Client: The target is 5-hydroxyisourate hydrolase from Acinetobacter.

Target sequence: MAGISTHILNAALGQPAPQVLVKLYQEINQQYVLQDEQLTDADGRIPAFRIEAFIQANYQLIFEVGDYFQTLNTASFYPSVYIGFKVTDTQQHYHVPLLISPFSYSTYRGS

Starting minibinder sequence: HYRREVGELLAEIRREAKKNSPEDVAVYLSLVGGEYLVESKKILDEFRESGGAMSEEELKQRLQQNFENALKTMILVLKI

Predicted structure:
Amino acid sequence: MAGISTHILNAALGQPAPQVLVKLYQEINQQYVLQDEQLTDADGRIPAFRIEAFIQANYQLIFEVGDYFQTLNTASFYPSVYIGFKVTDTQQHYHVPLLISPFSYSTYRGS
Amino acid sequence: HYRREVGELLAEIRREAKKNSPEDVAVYLSLVGGEYLVESKKILDEFRESGGAMSEEELKQRLQQNFENALKTMILVLKI
Repeated sequence: MAGISTHILNAALGQPAPQVLVKLYQEINQQYVLQDEQLTDADGRIPAFRIEAFIQANYQLIFEVGDYFQTLNTASFYPSVYIGFKVTDTQQHYHVPLLISPFSYSTYRGS
Repeated sequence: HYRREVGELLAEIRREAKKNSPEDVAVYLSLVGGEYLVESKKILDEFRESGGAMSEEELKQRLQQNFENALKTMILVLKI
């Protein structure tokens, strides 16, 4: 299925990160326009963001990780994590995962 | 009650890794390994800054827990 998904893992605890708010933006005329926002499920996933028109463009995901760590009573460094990526093939699925810990994060393009 | 052990976690990692390309496994291992090292350094810093409040036994327990958490993270990342 063409589109965008994510998966958040809490690397400090070795667990998925459920209930993390994630916002998806699409760049139109050098402005990022909100397309969707969802909470990760029990497995730390958002299987598909809702996108009005999935076009070739720059996209940005904003992960509200600070609020997540606050619910765990854990001091953390990043209020939000911002990940921009380019969609050039609208027939592909783009999985953009995130590994988080209180003071570090990593991302990669999943297949 | 049955608890996961390091040996069981490693066996599960081997099983899940077979379902992934070697290239993906290498990337996942690098990312998980990096997070593991960051958390280990933080635990060591807390020990050094504790002024003796954290015992050597507690340090070892915290480092072991961090290692087990890294193995669990590796299993999760391999399960797409």

Consultant: All structures and binding outcomes here are computed rather than measured, and reflect how a structure prediction model rates each variant's interface.

Client: What does L76->I do, in the binder's third helix?

Consultant: It is predicted to impair binding, so leucine stays. L76 rests against the target's L9 and Q15. The isoleucine variant cannot be placed reliably, so its contacts are unknown, though branching nearer the backbone may fit poorly here.

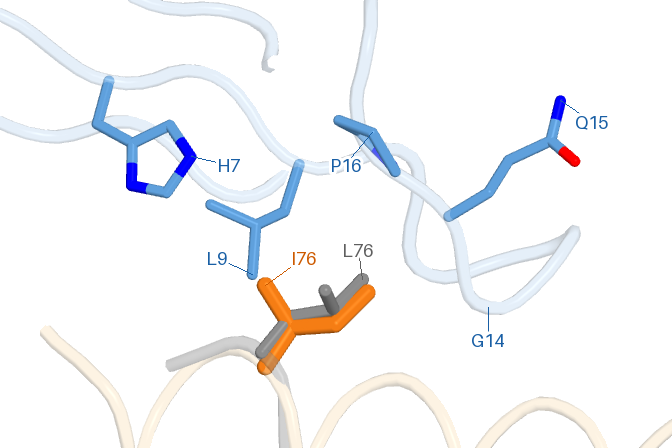
L76->I beside target H7, L9, G14, Q15 and P16, with the old side chain gray, the new one orange and target residues blue. Throughout, dashed lines are the polar contacts of just the one model drawn; the text counts only contacts that most of the models share.

Client: And K79->N, further along that helix?

Consultant: Predicted binding improves, making this the best design so far. Lysine only grazes target R45, whereas N79 hydrogen-bonds to it through the binder's backbone. Removing a positive charge near an arginine may also ease repulsion.

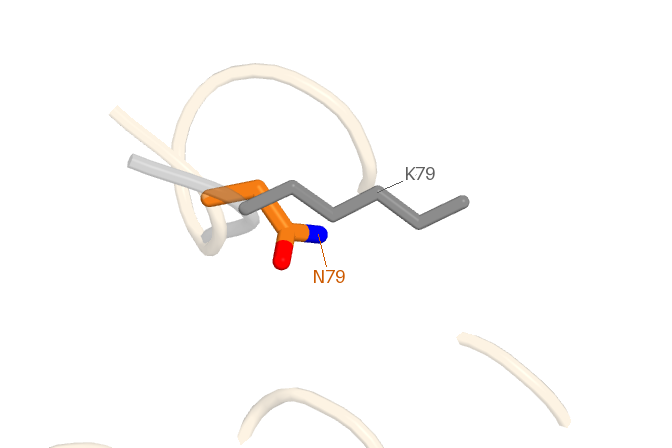
The binder's K79->N change in close-up.

Client: What about E39->N, in the binder's second helix?

Consultant: This is predicted to improve binding and is carried forward. Glutamate hardly reaches target A12 and P102, while asparagine settles against A12 and hydrogen-bonds to target S101. The binder's E35 also gains contact with target Y105 and a bond to the backbone of S106. A shorter, neutral neighbor may let E35 sit better.

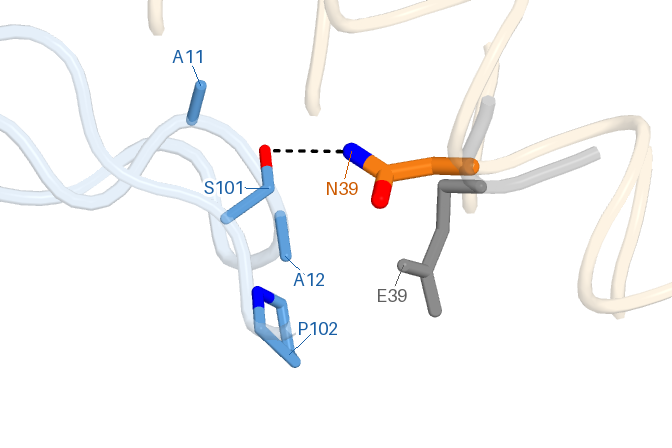
E39->N with target A11, A12, S101 and P102.

Client: How does V38->H fare, next door?

Consultant: Modelled binding weakens, so valine remains. It touches target S104, and histidine keeps that contact while adding F103. The contacts don't explain the loss.

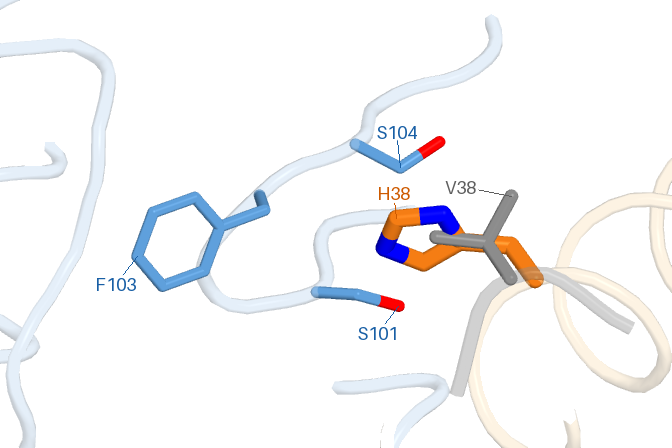
V38->H near target S101, F103 and S104.

Client: What happens with K42->F, also in the second helix?

Consultant: Predicted binding is about the same, and K42 is retained. Both side chains lie against target F103, so an aromatic ring apparently offers little beyond the hydrocarbon stretch of lysine.

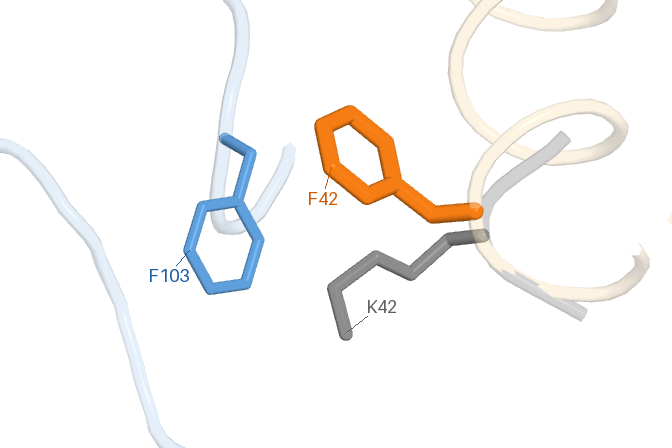
K42->F beside target F103.

Client: The next round is E35->L/I80->Y, in the second helix and the binder's terminal loop. What results?

Consultant: The pair is predicted to impair binding, and neither change is kept. E35 hydrogen-bonds to target S101, S104 and S106. Leucine adds contact with target L99 but cannot make those bonds. At position 80, tyrosine bonds to target H7 and trades contact with P97 for R45. Elsewhere, binder N39 loses target A12, and binder N79 loses its bond to R45. Leaving the serines without their partner is a plausible cost, but this round cannot separate the changes.

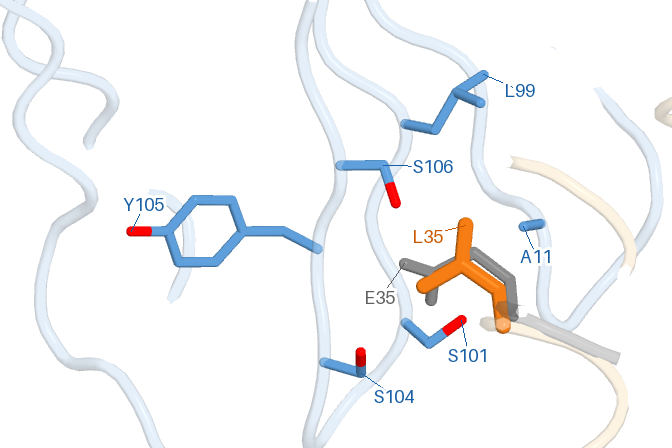
E35->L among target A11, L99, S101, S104, Y105 and S106.

Client: What does L76->V give?

Consultant: A large drop in predicted binding, so L76 stays. In the best design so far, leucine spans target L9, Q15 and P16, while valine reaches only L9. Binder V77 also loses L9, and E35 loses its bond to the target's S106 backbone. Together with isoleucine, this suggests the site prefers leucine's reach and shape to a beta-branched side chain, which is also less suited to a helix.

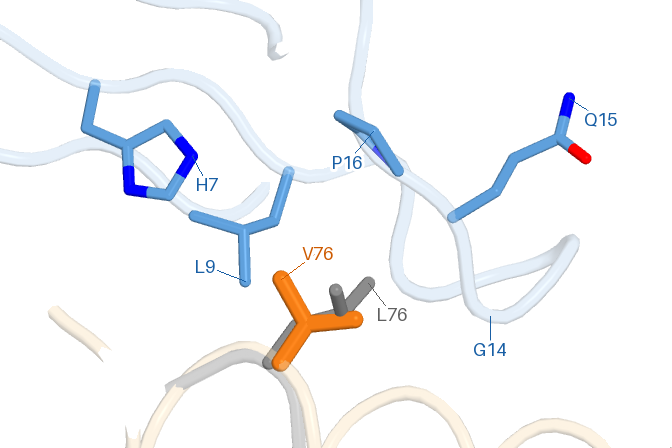
L76->V with target L9, Q15 and P16.

Client: And T73->W, one helical turn earlier?

Consultant: It is predicted to impair binding severely and is dropped. Threonine sits against target A11 and hydrogen-bonds to its backbone. The tryptophan variant has no dependable placement, so I can only infer that its rings are too bulky for such a close approach.

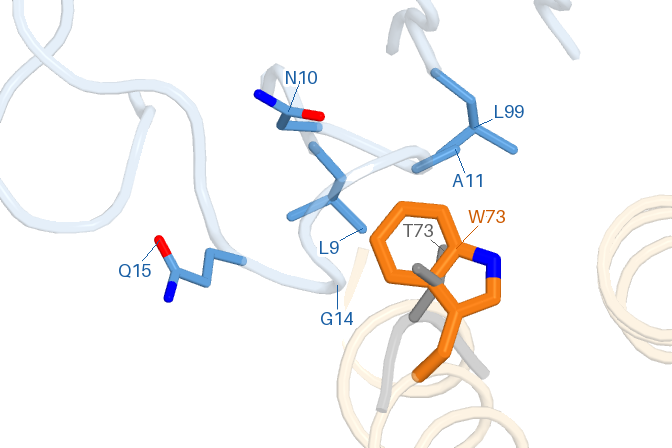
T73->W near target L9, N10, A11 and L99.

Client: How about the neighboring K72->R?

Consultant: That leaves predicted binding essentially level, and lysine stays. Either residue leans on target G14, as seems reasonable for two long, positively charged side chains.

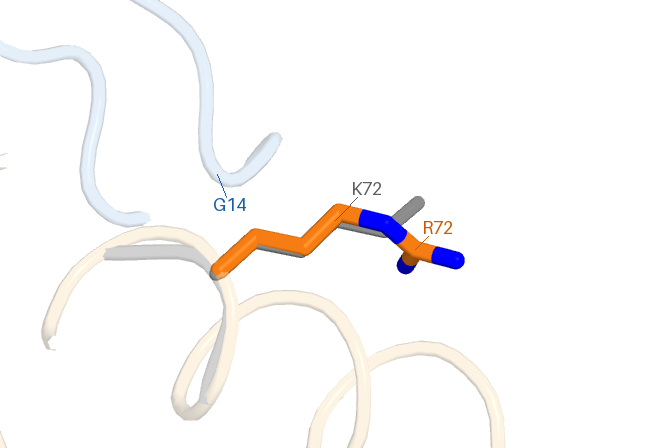
K72->R beside target G14.

Client: What comes of N39->S/L76->V?

Consultant: Binding is predicted to be much weaker, and both changes are discarded. N39 normally meets target A12 and S101, and L76 covers target L9, Q15 and P16, but this variant's position is too uncertain to read contacts from. Valine alone already brings a large predicted loss, so serine's own effect is unknown.

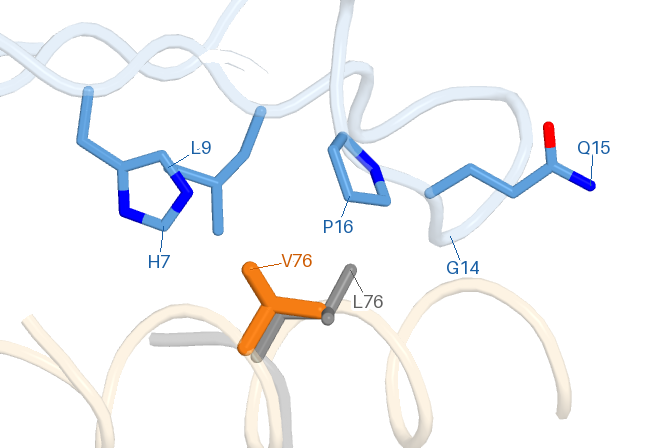
The L76->V part of the pair, with target L9, G14, Q15 and P16.

Client: What about I80->D, at the binder's tip?

Consultant: It is predicted to improve binding and joins the best design so far. Isoleucine lies against target H7 and P97. Aspartate instead nestles against H7 and H95, hydrogen-bonds to both, and forms a salt bridge with target R45. A small carboxylate seems well matched to this patch of histidines and arginine. The gain comes even though binder N79 gives up its backbone bond to R45.

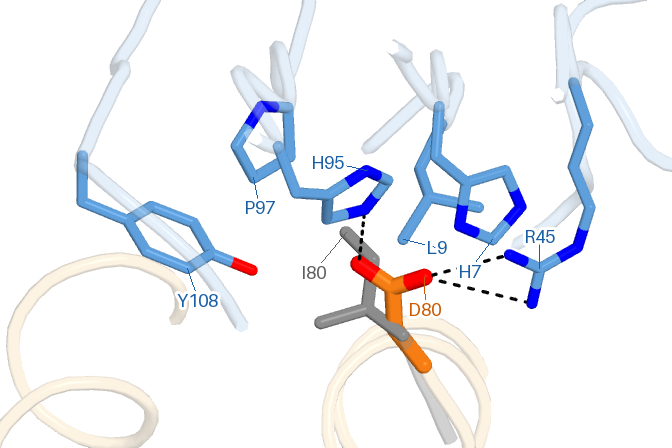
I80->D among target H7, R45, H95 and P97.

Client: How does E35->H compare?

Consultant: Expected binding hardly moves, so glutamate is retained. Histidine still hydrogen-bonds to target S101, S104 and S106 and adds contact with I100, though the bond to the S106 backbone goes. Binder V38 and D80 lose their packing against target S104 and H95, respectively. Hydrogen bonding may matter more at position 35 than negative charge.

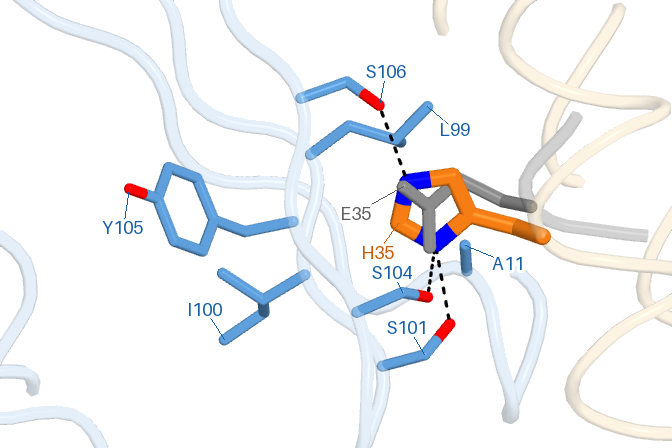
E35->H with target I100, S101, S104, Y105 and S106.

Client: And V27->L/E68->I, in the second and third helices?

Consultant: Together they improve predicted binding, and both are carried forward. V27 has no lasting contact with the target, but the longer leucine reaches target Y108. Position 68 makes no consistent contact before or after. Binder E35 also gains a bond to the target's Y105 backbone while losing contact with L99. Covering the tyrosine ring is a plausible explanation, but neither change is tested alone.

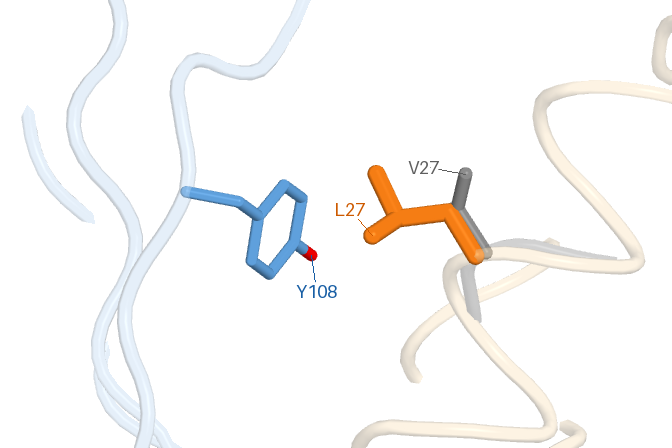
V27->L beside target Y108.

Client: What does L31->I do, in the second helix?

Consultant: It makes no clear difference to predicted binding, and L31 stays. Leucine touches target S106 and Y108, and isoleucine only Y108. Binder L27 loses Y108, V77 loses target L9, and E35 loses its bond to the target's Y105 backbone, while binder T73 gains target L99. The contacts don't readily explain why those losses cost so little.

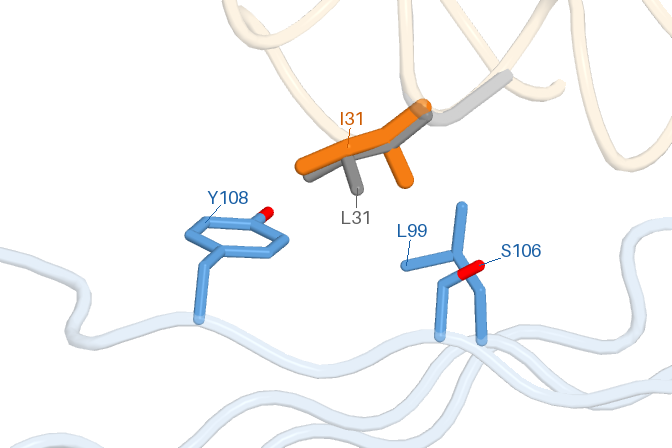
L31->I near target L99, S106 and Y108.

Client: What is the effect of N69->M, in the third helix?

Consultant: This change is predicted to impair binding and is not kept. Asparagine rests on target A12 and L13 and hydrogen-bonds to the A12 backbone. Methionine extends the packing to target G14 but loses that bond, and binder E35 loses its bond to the target's Y105 backbone. Extra nonpolar contact apparently cannot replace the polar anchor.

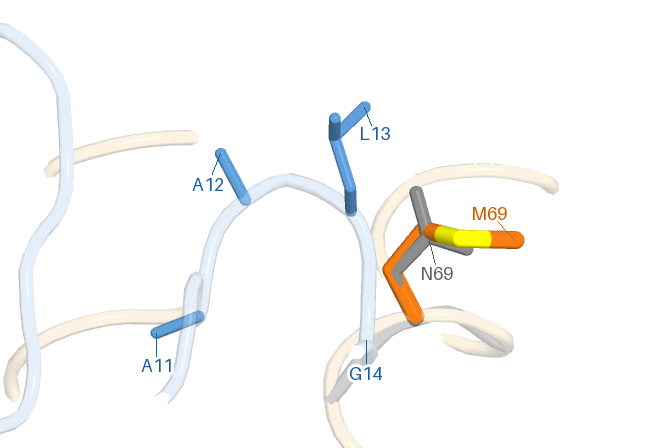
N69->M with target A11, A12, L13 and G14.

Client: How does N39->Y turn out?

Consultant: Predicted binding falls sharply, so N39 remains. Tyrosine keeps contact with target A12 and reaches P102, but the hydrogen bond to S101 disappears. Glutamate also lacks that bond and does less well than asparagine, which suggests a preference for a compact side chain able to pair with the serine.

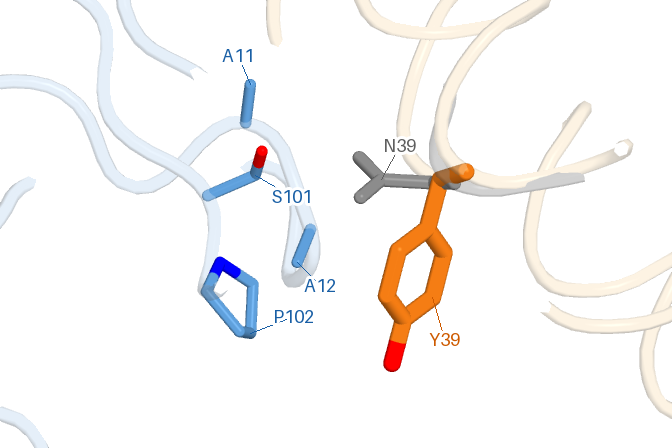
N39->Y near target A11, A12, S101 and P102.

Client: And N69->V/N79->Y, both in the third helix?

Consultant: They are predicted to impair binding greatly, and both asparagines stay. Valine still touches target A12 and L13 but has no bond to the A12 backbone. Tyrosine, like N79, only brushes target R45. Binder L31 loses target S106, and E35 loses its packing and backbone bond with target Y105. The missing bond at position 69 echoes the methionine round, but either change could contribute.

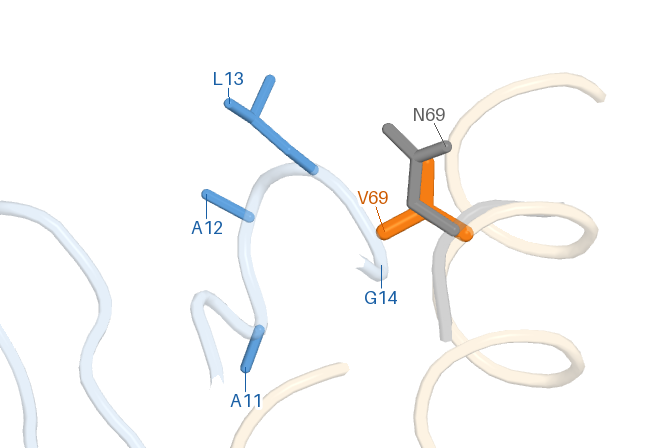
N69->V beside target A11, A12, L13 and G14.

Client: What happens with E35->M?

Consultant: Binding is expected to weaken, so E35 is kept. Methionine lies against target A11, L99, I100, S101 and Y105, but makes none of glutamate's hydrogen bonds. Binder V38 also loses target S104, and N39 loses target A12 and S101. Since histidine is tolerated, the likely need here is a polar partner for the serines.

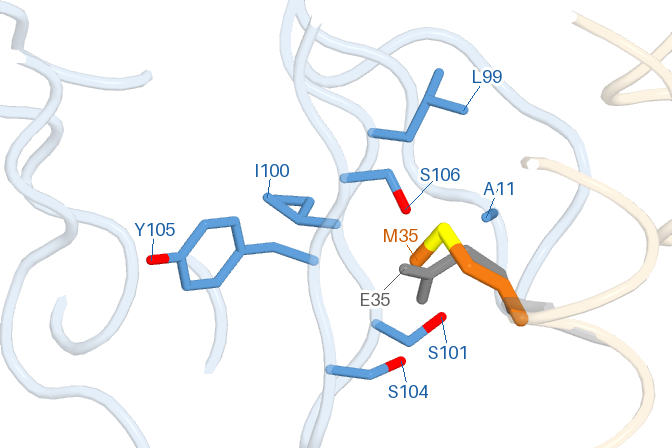
E35->M among target L99, I100, S101, S104, Y105 and S106.

Client: What about D80->L?

Consultant: It impairs predicted binding, and aspartate stays. Leucine merely skims target H7 and R45, giving up the salt bridge and the bonds to H7 and H95. Binder L76 gains target P16, but L31 loses target S106 and E35 loses its bond to the target's Y105 backbone. As with isoleucine, a nonpolar side chain seems to leave this polar patch underused.

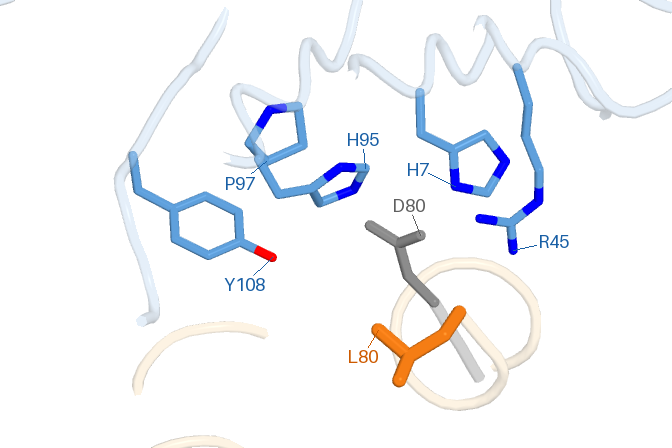
D80->L with target H7, R45, H95 and P97.

Client: Which design is best overall?

Consultant: The one carrying V27->L/E39->N/E68->I/K79->N/I80->D. It is predicted to bind far better than the start, and its interface is modelled with confidence.

Its sequence is: HYRREVGELLAEIRREAKKNSPEDVALYLSLVGGEYLVNSKKILDEFRESGGAMSEEELKQRLQQNFINALKTMILVLND

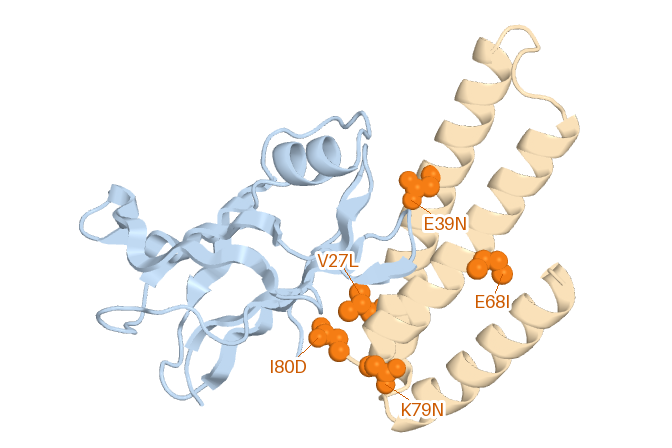
The whole final complex, with the target pale blue, the binder pale orange and side chains that differ from the start as orange spheres.

Client: So what does this target want from a binder?

Consultant: The predictions favor well-placed polar anchors with closely fitted packing between them. On the binder's second helix, position 35 needs a hydrogen-bonding partner for target S101, S104 and S106, either glutamate or histidine, and position 39 does best with asparagine facing S101. On the third helix, they favor N69 bonding to the target's A12 backbone, a small threonine at 73 against target A11, and leucine at 76 over target L9 and Q15. At the tip, they favor aspartate at 80 for target H7, H95 and R45, and asparagine over lysine at 79.

Binder L27, Y28 and L31 cover target Y108, although the predicted benefit of L27 is seen only together with I68. There is some freedom at binder positions 31, 42 and 72, where the alternatives tried make little difference.

The predictions argue against nonpolar replacements at 35, 69 and 80, large aromatic rings at 39 and 73, histidine at 38, and beta-branched residues at 76. On this surface, touching more of the target does not appear to make up for losing an anchor's hydrogen bonds.